Designing a nanobody against DNA polymerase subunit beta

How does a binder grip a surface where charges of both signs sit among greasy side chains? That is the problem at this site on DNA polymerase subunit beta from the TACK group of archaea. Its helices carry lysines and acidic residues, the neighboring loops expose leucines and prolines, and any charge covered at the interface needs a partner to replace the water it loses.

The target sequence, possibly one domain of the protein: MLQKWRTYVKKIAKAFKKELPDAEIYIFGSVTEGREVGGSDVDILVVSNLLPSSNLERAKLKAKIEKDLKLPLYHPFEMHLANKEEAKHYLKHVKKLEKLNKTSAHS

The starting nanobody: QVQLQESGGGLVQAGGSLRLSCAASGYTSIIYMTGWYRQAPGKEREFVAAIRDGGSTGYADSVKGRFTISRDNAKNTVYLQMNSLKPEDTAVYYCAAGLRYVRGMSYWGQGTQVTVSS

This is the structural model for those sequences.
């Protein structure tokens, strides 16, 4: 799964864009150094103003995406959901974000 | 169970404005999101704007600052105010509704043509 992480990130991004059509998807973290660092190896930030405001509903959305893609319980992808206001503070503190510009979210 | 009817399309000069309407009828209480998509000849359908049941709005980058989506709950109608129109905005515009507990957009209107001349 980690060796094919870009393929999975594209699938995750496409699934989120189907639910949140305005979503902007970013990847960050030490993905190029994942062998030497424990914990989550691939961090994914999903930014959308169509996101539910409730933390419970956000958790349900994340779980739905994991279920639809049949991700194992201990997959290496950490999914962070934020609206655009919440993301401003996030983006200021994470200096190396890779925007996933070419997500093929259109059917 | 849900029917969507678009209106307000037409021919307009570049720099002009149009307001599209999407009237919903039937079982409208289960709609959690209403949005606009557009499709130009030879291109895939693309997202334009959407509004949630709580009032939050989202836009495609290509229309931010020019288009505004709004809702009149009493009329079950969603509007797309399109300002500063460009020839590249020329497309058939579709209204779409997402239902609670169903993935993605479930109902689609038949579309309304918007043509922006230079």
């Amino acid at each position: 799964m980690l060796q094919k992480w870009r393929t999975y990130v594209k699938k995750i991004a496409k699934a989120f864009k189907k639910e949140l059509p305005d979503a902007e998807i970013y990847i960050f973290g030490s993905v190029t150094e994942g062998r030497e660092v424990g914990g989550s190896d691939v961090d994914i930030l999903v930014v959308s103003n169509l996101l539910p405001s409730s933390n419970l509903e956000r958790a349900k959305l994340k779980a739905k995406i994991e279920k639809d893609l049949k991700l194992p319980l201990y997959h290496p992808f950490e999914m962070h959901l934020a609206n655009k206001e919440e993301a401003k503070h996030y983006l200021k503190h994470v200096k190396k974000l890779e925007k996933l510009n070419k997500t093929s979210a259109h059917s | 169970q849900v029917q969507l009817q678009e209106s307000g399309g037409g021919l307009v000069q570049a720099g002009g404005s149009l307001r599209l309407s999407c009237a919903a009828s039937g079982y409208t209480s289960i709609i959690y999101m209403t949005g606009w998509y557009r499709q130009a000849p030879g291109k895939e359908r693309e997202f334009v704007a959407a509004i949630r049941d709580g009032g939050s709005t989202g836009y495609a980058d290509s229309v931010k600052g020019r288009f505004t989506i709004s809702r009149d709950n009493a009329k079950n109608t969603v509007y797309l105010q399109m300002n500063s129109l460009k020839p590249e905005d020329t497309a058939v515009y579709y209204c779409a509704a997402g239902l609670r507990y169903v993935r993605g957009m479930s109902y689609w209107g038949q579309g309304t043509q918007v043509t922006v001349s230079s």

All structures and effects here are computed, not measured, and come from comparing predicted complexes. Residues are numbered sequentially along each chain, without an antibody scheme. Every mutation is in the nanobody, and each variant is compared with the reference, the best design so far.

1. What does tyrosine in place of Gly58 do? It is predicted to impair binding severely. This CDR2 glycine only grazes the target's Asp22 and Leu50, and with tyrosine the model finds no reliable pose. A large ring may not fit where there was no side chain.

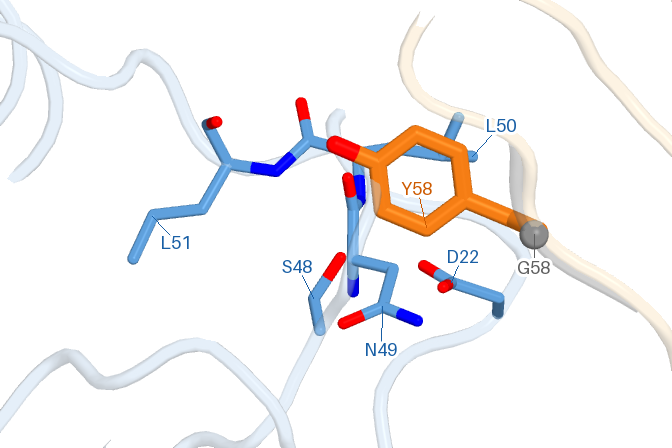
Tyrosine in place of Gly58, overlaid on the earlier pose near target Asp22 and Leu50, with the old residue gray, the new orange and the target blue. Only one of the repeated predictions is pictured each time, with dashes for its possible hydrogen bonds; the text follows the consensus of the predictions, so the two can differ.

2. How does the design fare with aspartate in place of Arg52 and glutamate in place of Arg103? The modelled interaction gets far weaker, with no dependable pose. Arg52, in CDR2, rests against the target's Leu50 and hydrogen-bonds to its backbone. Arg103, in CDR3, forms salt bridges with target Glu19 and Asp68, though it also lies near target Lys18 and Lys64. Acids could keep neither the hydrogen bond nor the bridges, but the two effects cannot be separated.

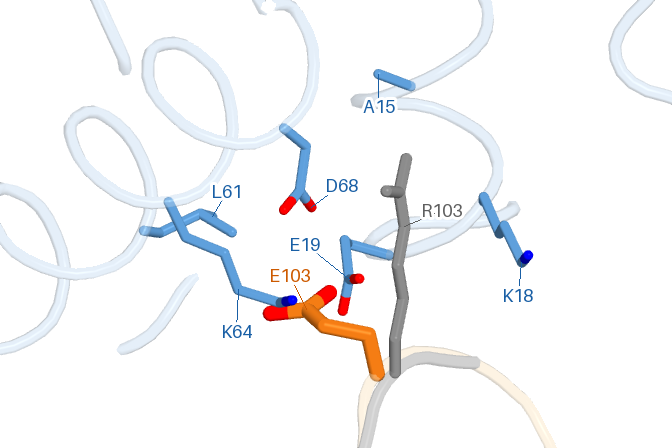
Glutamate in place of Arg103, overlaid on the earlier pose near target Lys18, Glu19, Lys64 and Asp68.

3. What about alanine in place of Arg52, with aspartate in place of Ser56? Predicted binding falls sharply, and the complex becomes uncertain. Alanine cannot supply arginine's hydrogen bond to the target backbone, while aspartate adds charge where CDR2's Ser56 brushes target Asn49 and Leu50. Either could be responsible.

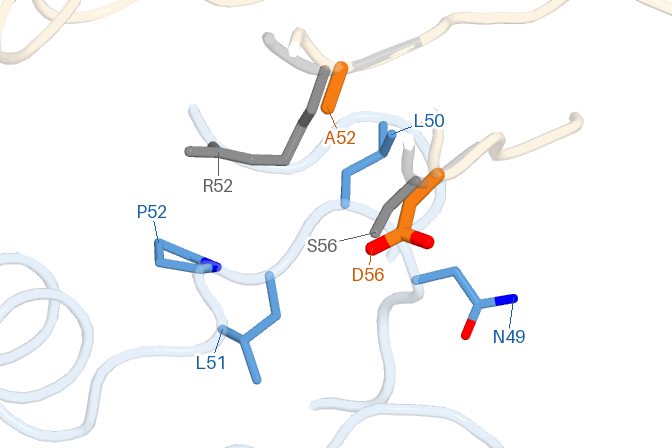
Alanine in place of Arg52 and aspartate in place of Ser56, beside target Asn49, Leu50, Leu51 and Pro52.

4. What follows from arginine in place of Met33 and tryptophan in place of Ala50? The pair greatly weakens the modelled interaction and leaves no convincing pose. Met33 in CDR1 and Ala50 in CDR2 both sit against the target's Leu50. Charge and extra bulk plausibly spoil this nonpolar fit, though neither is tested alone.

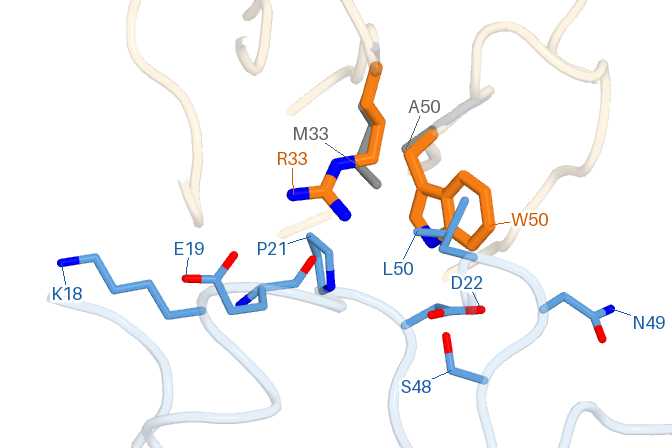
Arginine in place of Met33 and tryptophan in place of Ala50, overlaid on the earlier pose near target Pro21, Asp22 and Leu50.

5. How does tyrosine in place of Arg52 behave? It is predicted to impair binding badly, and the nanobody has no settled placement. This single mutation shows that Arg52 matters in its own right. A rigid ring probably cannot reproduce its combination of packing against target Leu50 and bonding to that residue's backbone.

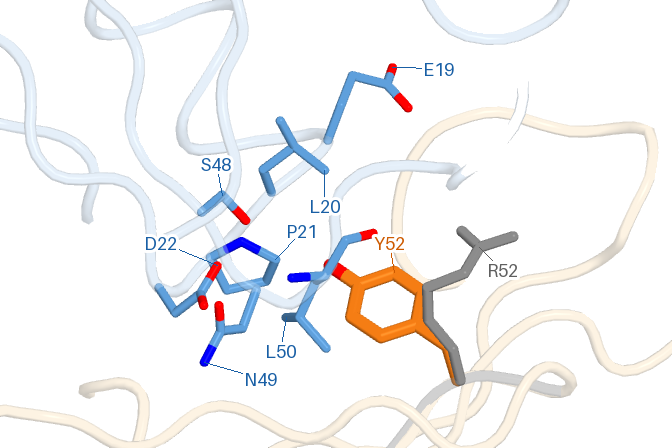
Tyrosine in place of Arg52, overlaid on the earlier pose near target Leu20, Pro21 and Leu50.

6. What happens with tyrosine in place of Thr57 and isoleucine in place of Gly58? The modelled interaction gets much weaker, with no trustworthy pose. Both original CDR2 residues make only glancing contact around the target's Leu50. Together with variant 1, this suggests that position 58 has little room, although Tyr57 may contribute.

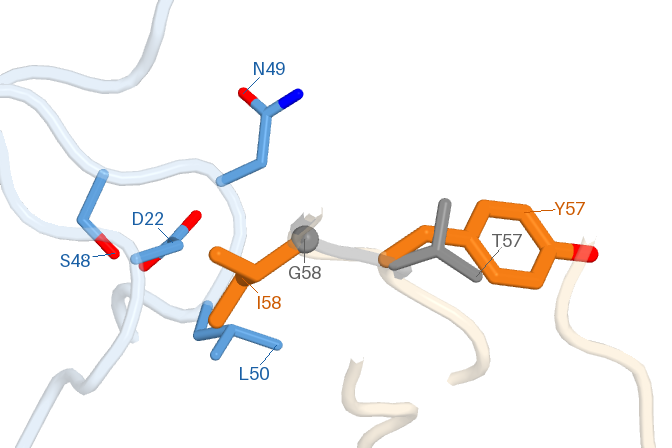
Tyrosine in place of Thr57 and isoleucine in place of Gly58, overlaid on the earlier pose near target Asp22, Asn49 and Leu50.

7. What comes of leucine in place of Thr57 and isoleucine in place of Arg103? The modelled interaction gets stronger, and this variant becomes the reference. Leu57 skims target Asn49 and Leu50, as threonine did. Ile103 gives up arginine's salt bridges but still lies against target Lys18, Glu19, Lys64 and Asp68, now without putting positive charge beside the lysines. Elsewhere, the nanobody's Tyr32 gains packing and a hydrogen bond with target Glu19, and its Asp61 pairs with target Lys84. Relief of repulsion may help, but this comparison cannot divide the credit.

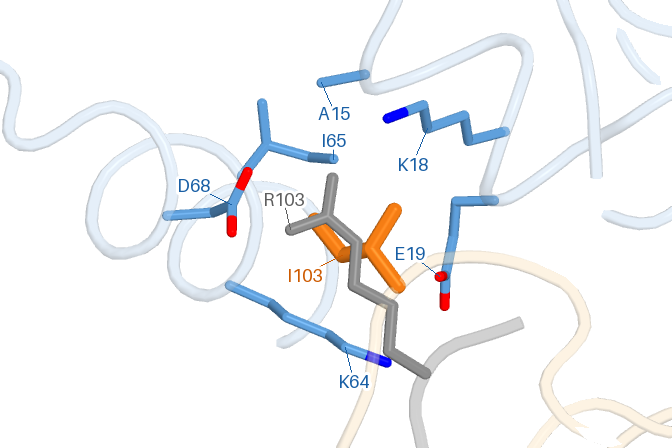
Isoleucine in place of Arg103, among target Lys18, Glu19, Lys64 and Asp68.

8. What is the effect of lysine in place of Arg52? Predicted binding is far poorer, with no reliable pose. In the reference, Arg52 hydrogen-bonds to the backbone of target Leu50 and leans on target Pro52. Lysine preserves the charge, so the reach and flat, hydrogen-bonding tip of arginine seem to be what counts.

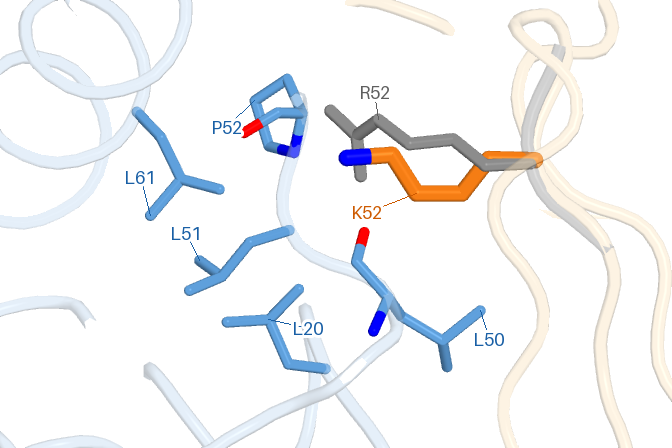
Lysine in place of Arg52, overlaid on the earlier pose near target Leu50, Leu51 and Pro52.

9. How do glycine in place of Ala50 and asparagine in place of Ile103 work out? They are predicted to impair binding heavily, and no clear pose emerges. Glycine removes the methyl group that meets target Leu50, while asparagine offers a polar amide to the helical patch around target Lys64. Both reduce nonpolar contact, a plausible shared cause.

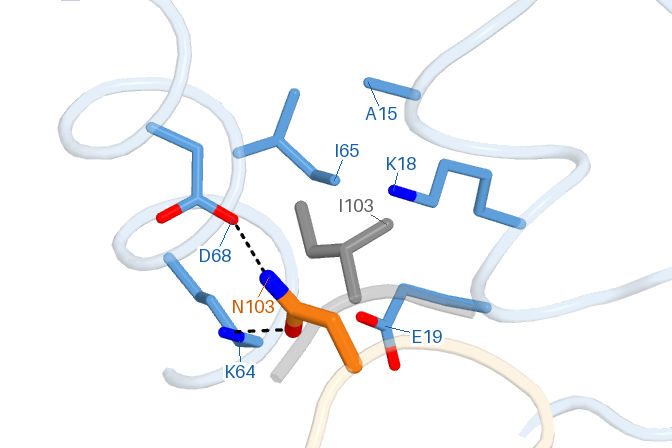
Asparagine in place of Ile103, near target Lys18, Glu19, Lys64 and Asp68.

10. What if lysine in place of Arg52 comes with valine in place of Tyr101? The modelled interaction is again far weaker and the pose uncertain. Tyr101, in CDR3, only grazes target Lys64. Since Lys52 alone has a similar effect, little can be learned about valine except that it offers no rescue.

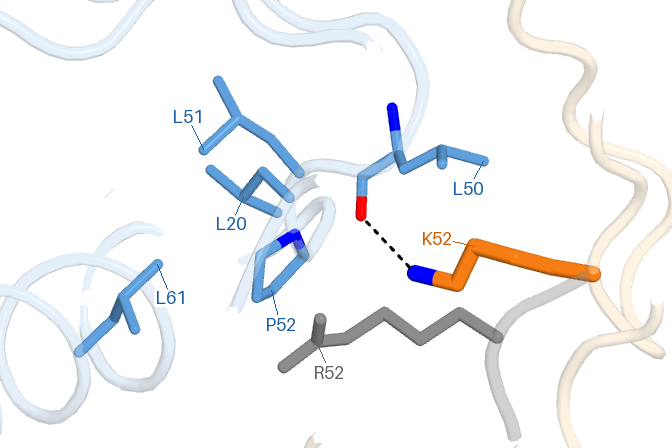
Lysine in place of Arg52, beside target Leu50, Leu51 and Pro52.

11. What does arginine in place of Ile103 do now that Leu57 is present? It is predicted to impair binding greatly. Arginine touches target Glu19 and Lys64 but loses isoleucine's contacts with target Lys18 and Asp68, and its original salt bridges do not return. The nanobody's Tyr32 also lets go of target Glu19, and its Asp61 of target Lys84. This reversal isolates Ile103 as important to variant 7, perhaps because a compact, neutral side chain settles better among mixed charges.

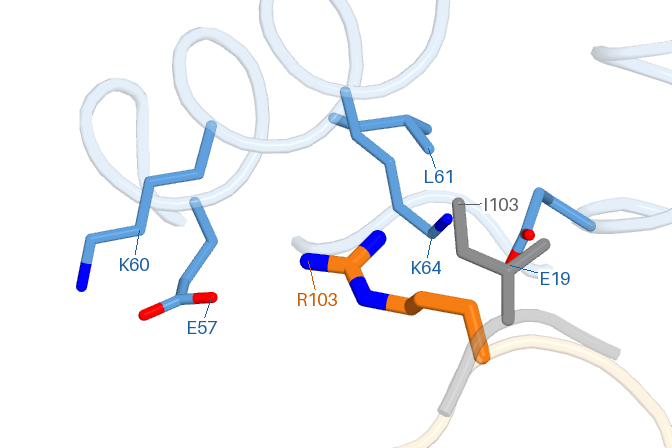
Arginine in place of Ile103, with the earlier binder overlaid on the new pose, near target Glu19, Leu61 and Lys64.

12. How about serine in place of Met105? The modelled interaction weakens drastically, leaving no credible pose. This CDR3 methionine makes only faint contact with target Pro21, which hardly explains so large an effect. Its nonpolar bulk may also help shape the CDR3 loop.

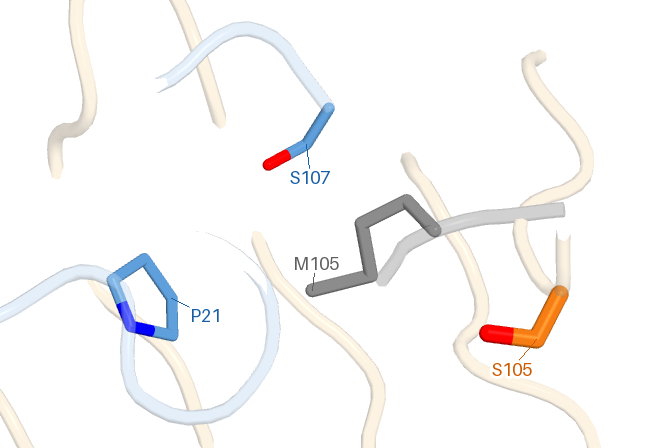
Serine in place of Met105, overlaid on the earlier pose near target Pro21 and Ser107.

13. Where does tryptophan in place of Arg52 lead? To much weaker predicted binding and an unresolved pose. Tryptophan has a broad face and a hydrogen-bond donor, but apparently cannot arrange them to meet target Pro52 and the Leu50 backbone as arginine does.

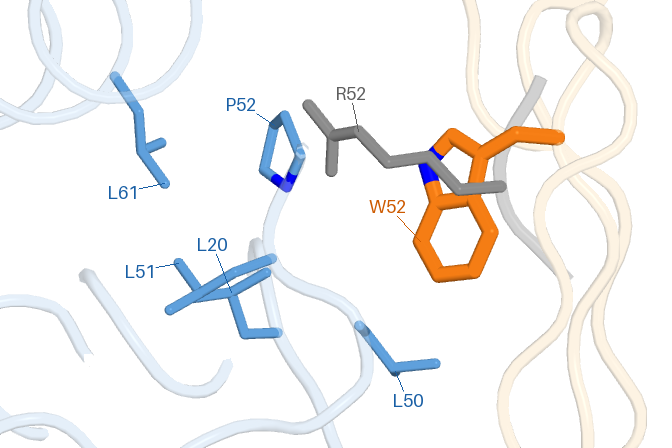
Tryptophan in place of Arg52, beside target Leu50, Leu51 and Pro52.

14. What results from tyrosine in place of Ser56 and arginine in place of Ile103? The combination is predicted to impair binding severely, with no dependable pose. In the reference, Ser56 nestles against target Leu50 and hydrogen-bonds to the backbone of target Leu51, a close fit that tyrosine may disrupt. Arg103 is already costly alone, so tyrosine's share is unknown.

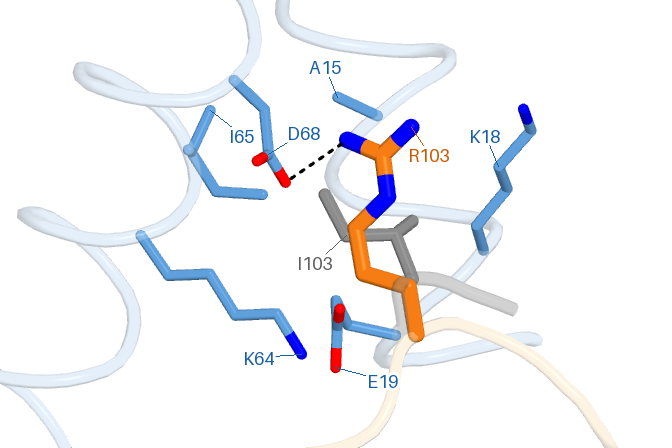
Arginine in place of Ile103, near target Lys18, Glu19, Lys64 and Asp68.

15. How does CDR3 respond to glutamate in place of Val102 and phenylalanine in place of Met105? The pair is predicted to improve binding and joins the reference. Val102 only skirted target Glu19 and Lys64, whereas Glu102 hydrogen-bonds to that lysine through its backbone. Phe105 turns a faint touch on target Pro21 into real packing, as aromatic rings often do with proline. The nanobody's Arg52 also gains a salt bridge to target Glu19. Either mutation could drive the gain.

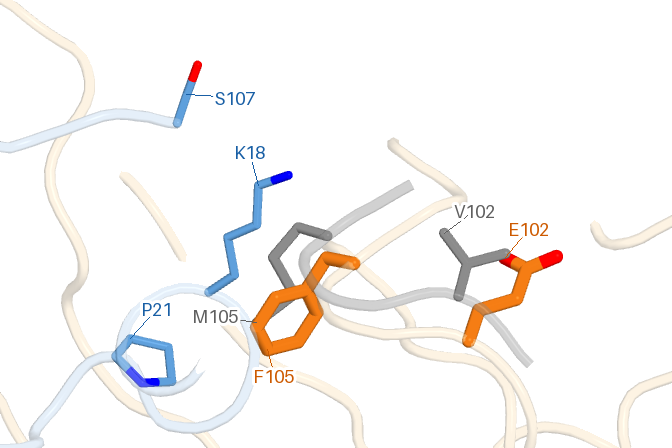
Glutamate in place of Val102 and phenylalanine in place of Met105, with target Lys18, Pro21 and Ser107.

16. What does aspartate in place of Gly54 bring? The modelled interaction gets weaker. This CDR2 glycine has no consistent target contact, and aspartate merely brushes target Pro52 and Ser53. Meanwhile the nanobody's Arg52 loses its bridge to target Glu19, and its Ser56 loses hold of target Leu50 and Leu51. The acid may reshape the loop or draw Arg52 away.

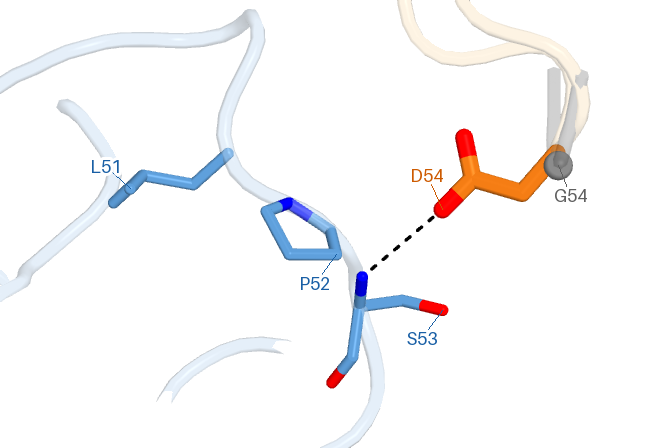
Aspartate in place of Gly54, near target Leu51, Pro52 and Ser53.

17. What changes with lysine in place of Tyr32? The modelled interaction gets stronger, and Lys32 is carried into the reference. This CDR1 position trades packing and a hydrogen bond with target Glu19 for a salt bridge, and neighboring Met33 switches from target Leu50 to Glu19. The charge pairing apparently outweighs two other losses, the bond from Glu102 to target Lys64 and the contact of Ile103 with target Lys18.

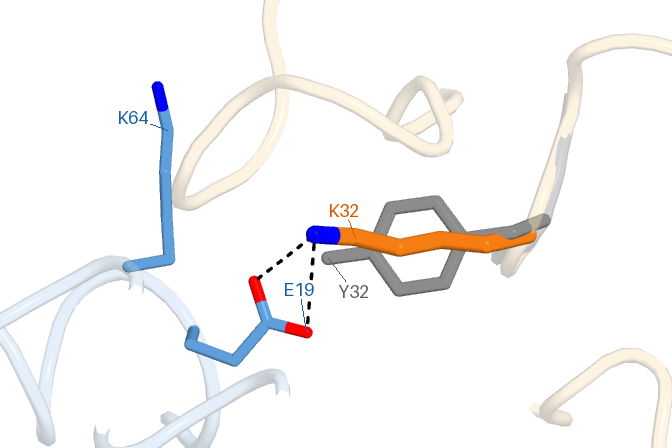
Lysine in place of Tyr32, with target Glu19 and Lys64.

18. And threonine in place of Gly104? It is predicted to impair binding markedly, by a wide margin. This CDR3 position keeps its backbone hydrogen bond to target Glu19, but the pose shifts. The nanobody's Lys32 and Arg52 both lose their bridges to Glu19, and its Met33 returns to target Leu50. New contacts from Ile103 to target Glu19 and Leu61 do not compensate. A branched side chain probably displaces a loop that glycine lets sit close.

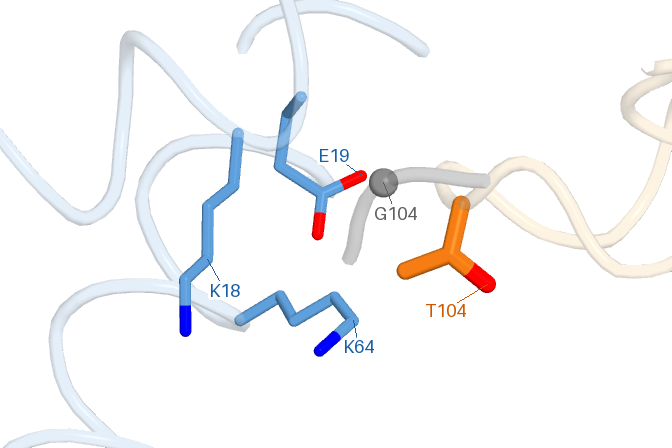
Threonine in place of Gly104, near target Lys18, Glu19 and Lys64.

19. How does proline in place of Ile103 compare? The modelled interaction gets weaker. Isoleucine by now lies against target Lys64 and Ile65, whereas proline only grazes target Glu19 and Lys64. The nanobody's Arg52 loses its salt bridge, its Ser56 loses packing on target Leu50, and its Met33 moves from target Glu19 to Leu50. Proline is nonpolar, but probably too short and too restrictive for this loop.

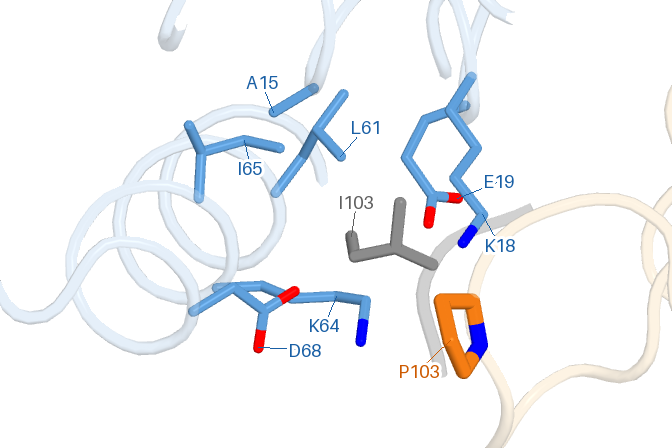
Proline in place of Ile103, near target Glu19, Lys64 and Ile65.

The best design overall is variant 17, which carries Lys32, Leu57, Glu102, Ile103 and Phe105. Its interface is modelled with confidence, and it is predicted to bind far better than the starting nanobody.

Its sequence: QVQLQESGGGLVQAGGSLRLSCAASGYTSIIKMTGWYRQAPGKEREFVAAIRDGGSLGYADSVKGRFTISRDNAKNTVYLQMNSLKPEDTAVYYCAAGLRYEIGFSYWGQGTQVTVSS

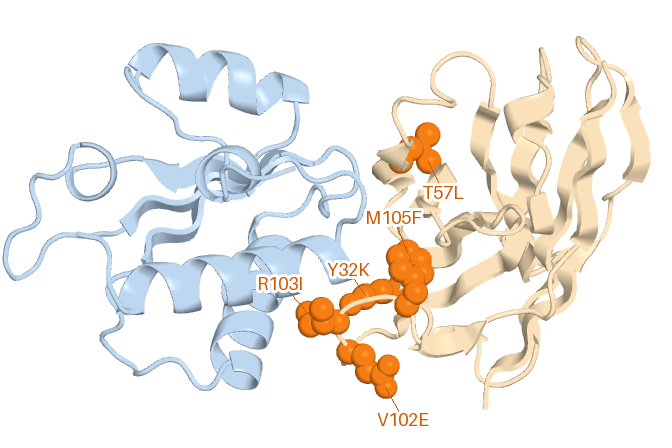
The final complex, with the target pale blue, the nanobody pale orange and the side chains that differ from the start as orange spheres.

What, then, does this target want? The predictions favor surrounding its Glu19 with partners: salt bridges from the nanobody's Lys32 and Arg52, packing from Met33 and a backbone hydrogen bond from Gly104. Arginine is the only residue tried at position 52 that holds the modelled complex together, probably because it also reaches the target's Leu50 backbone and Pro52. Small Ala50 and Ser56 complete the fit against that target loop.

Elsewhere the predictions favor nonpolar side chains. Ile103 covers target Lys64 and Ile65, next to a backbone hydrogen bond from Tyr101 to that lysine. Phe105 and the framework's Phe47 meet target Pro21. The separate contributions of Leu57, Glu102 and Phe105 remain unresolved.

They argue against replacing the nanobody's glycines at 54, 58 and 104 with the larger residues tried, against arginine or proline at 103, and against serine at 105. On this surface they favor positive charge directed at target Glu19 and a neutral, branched side chain beside the target's helical lysines.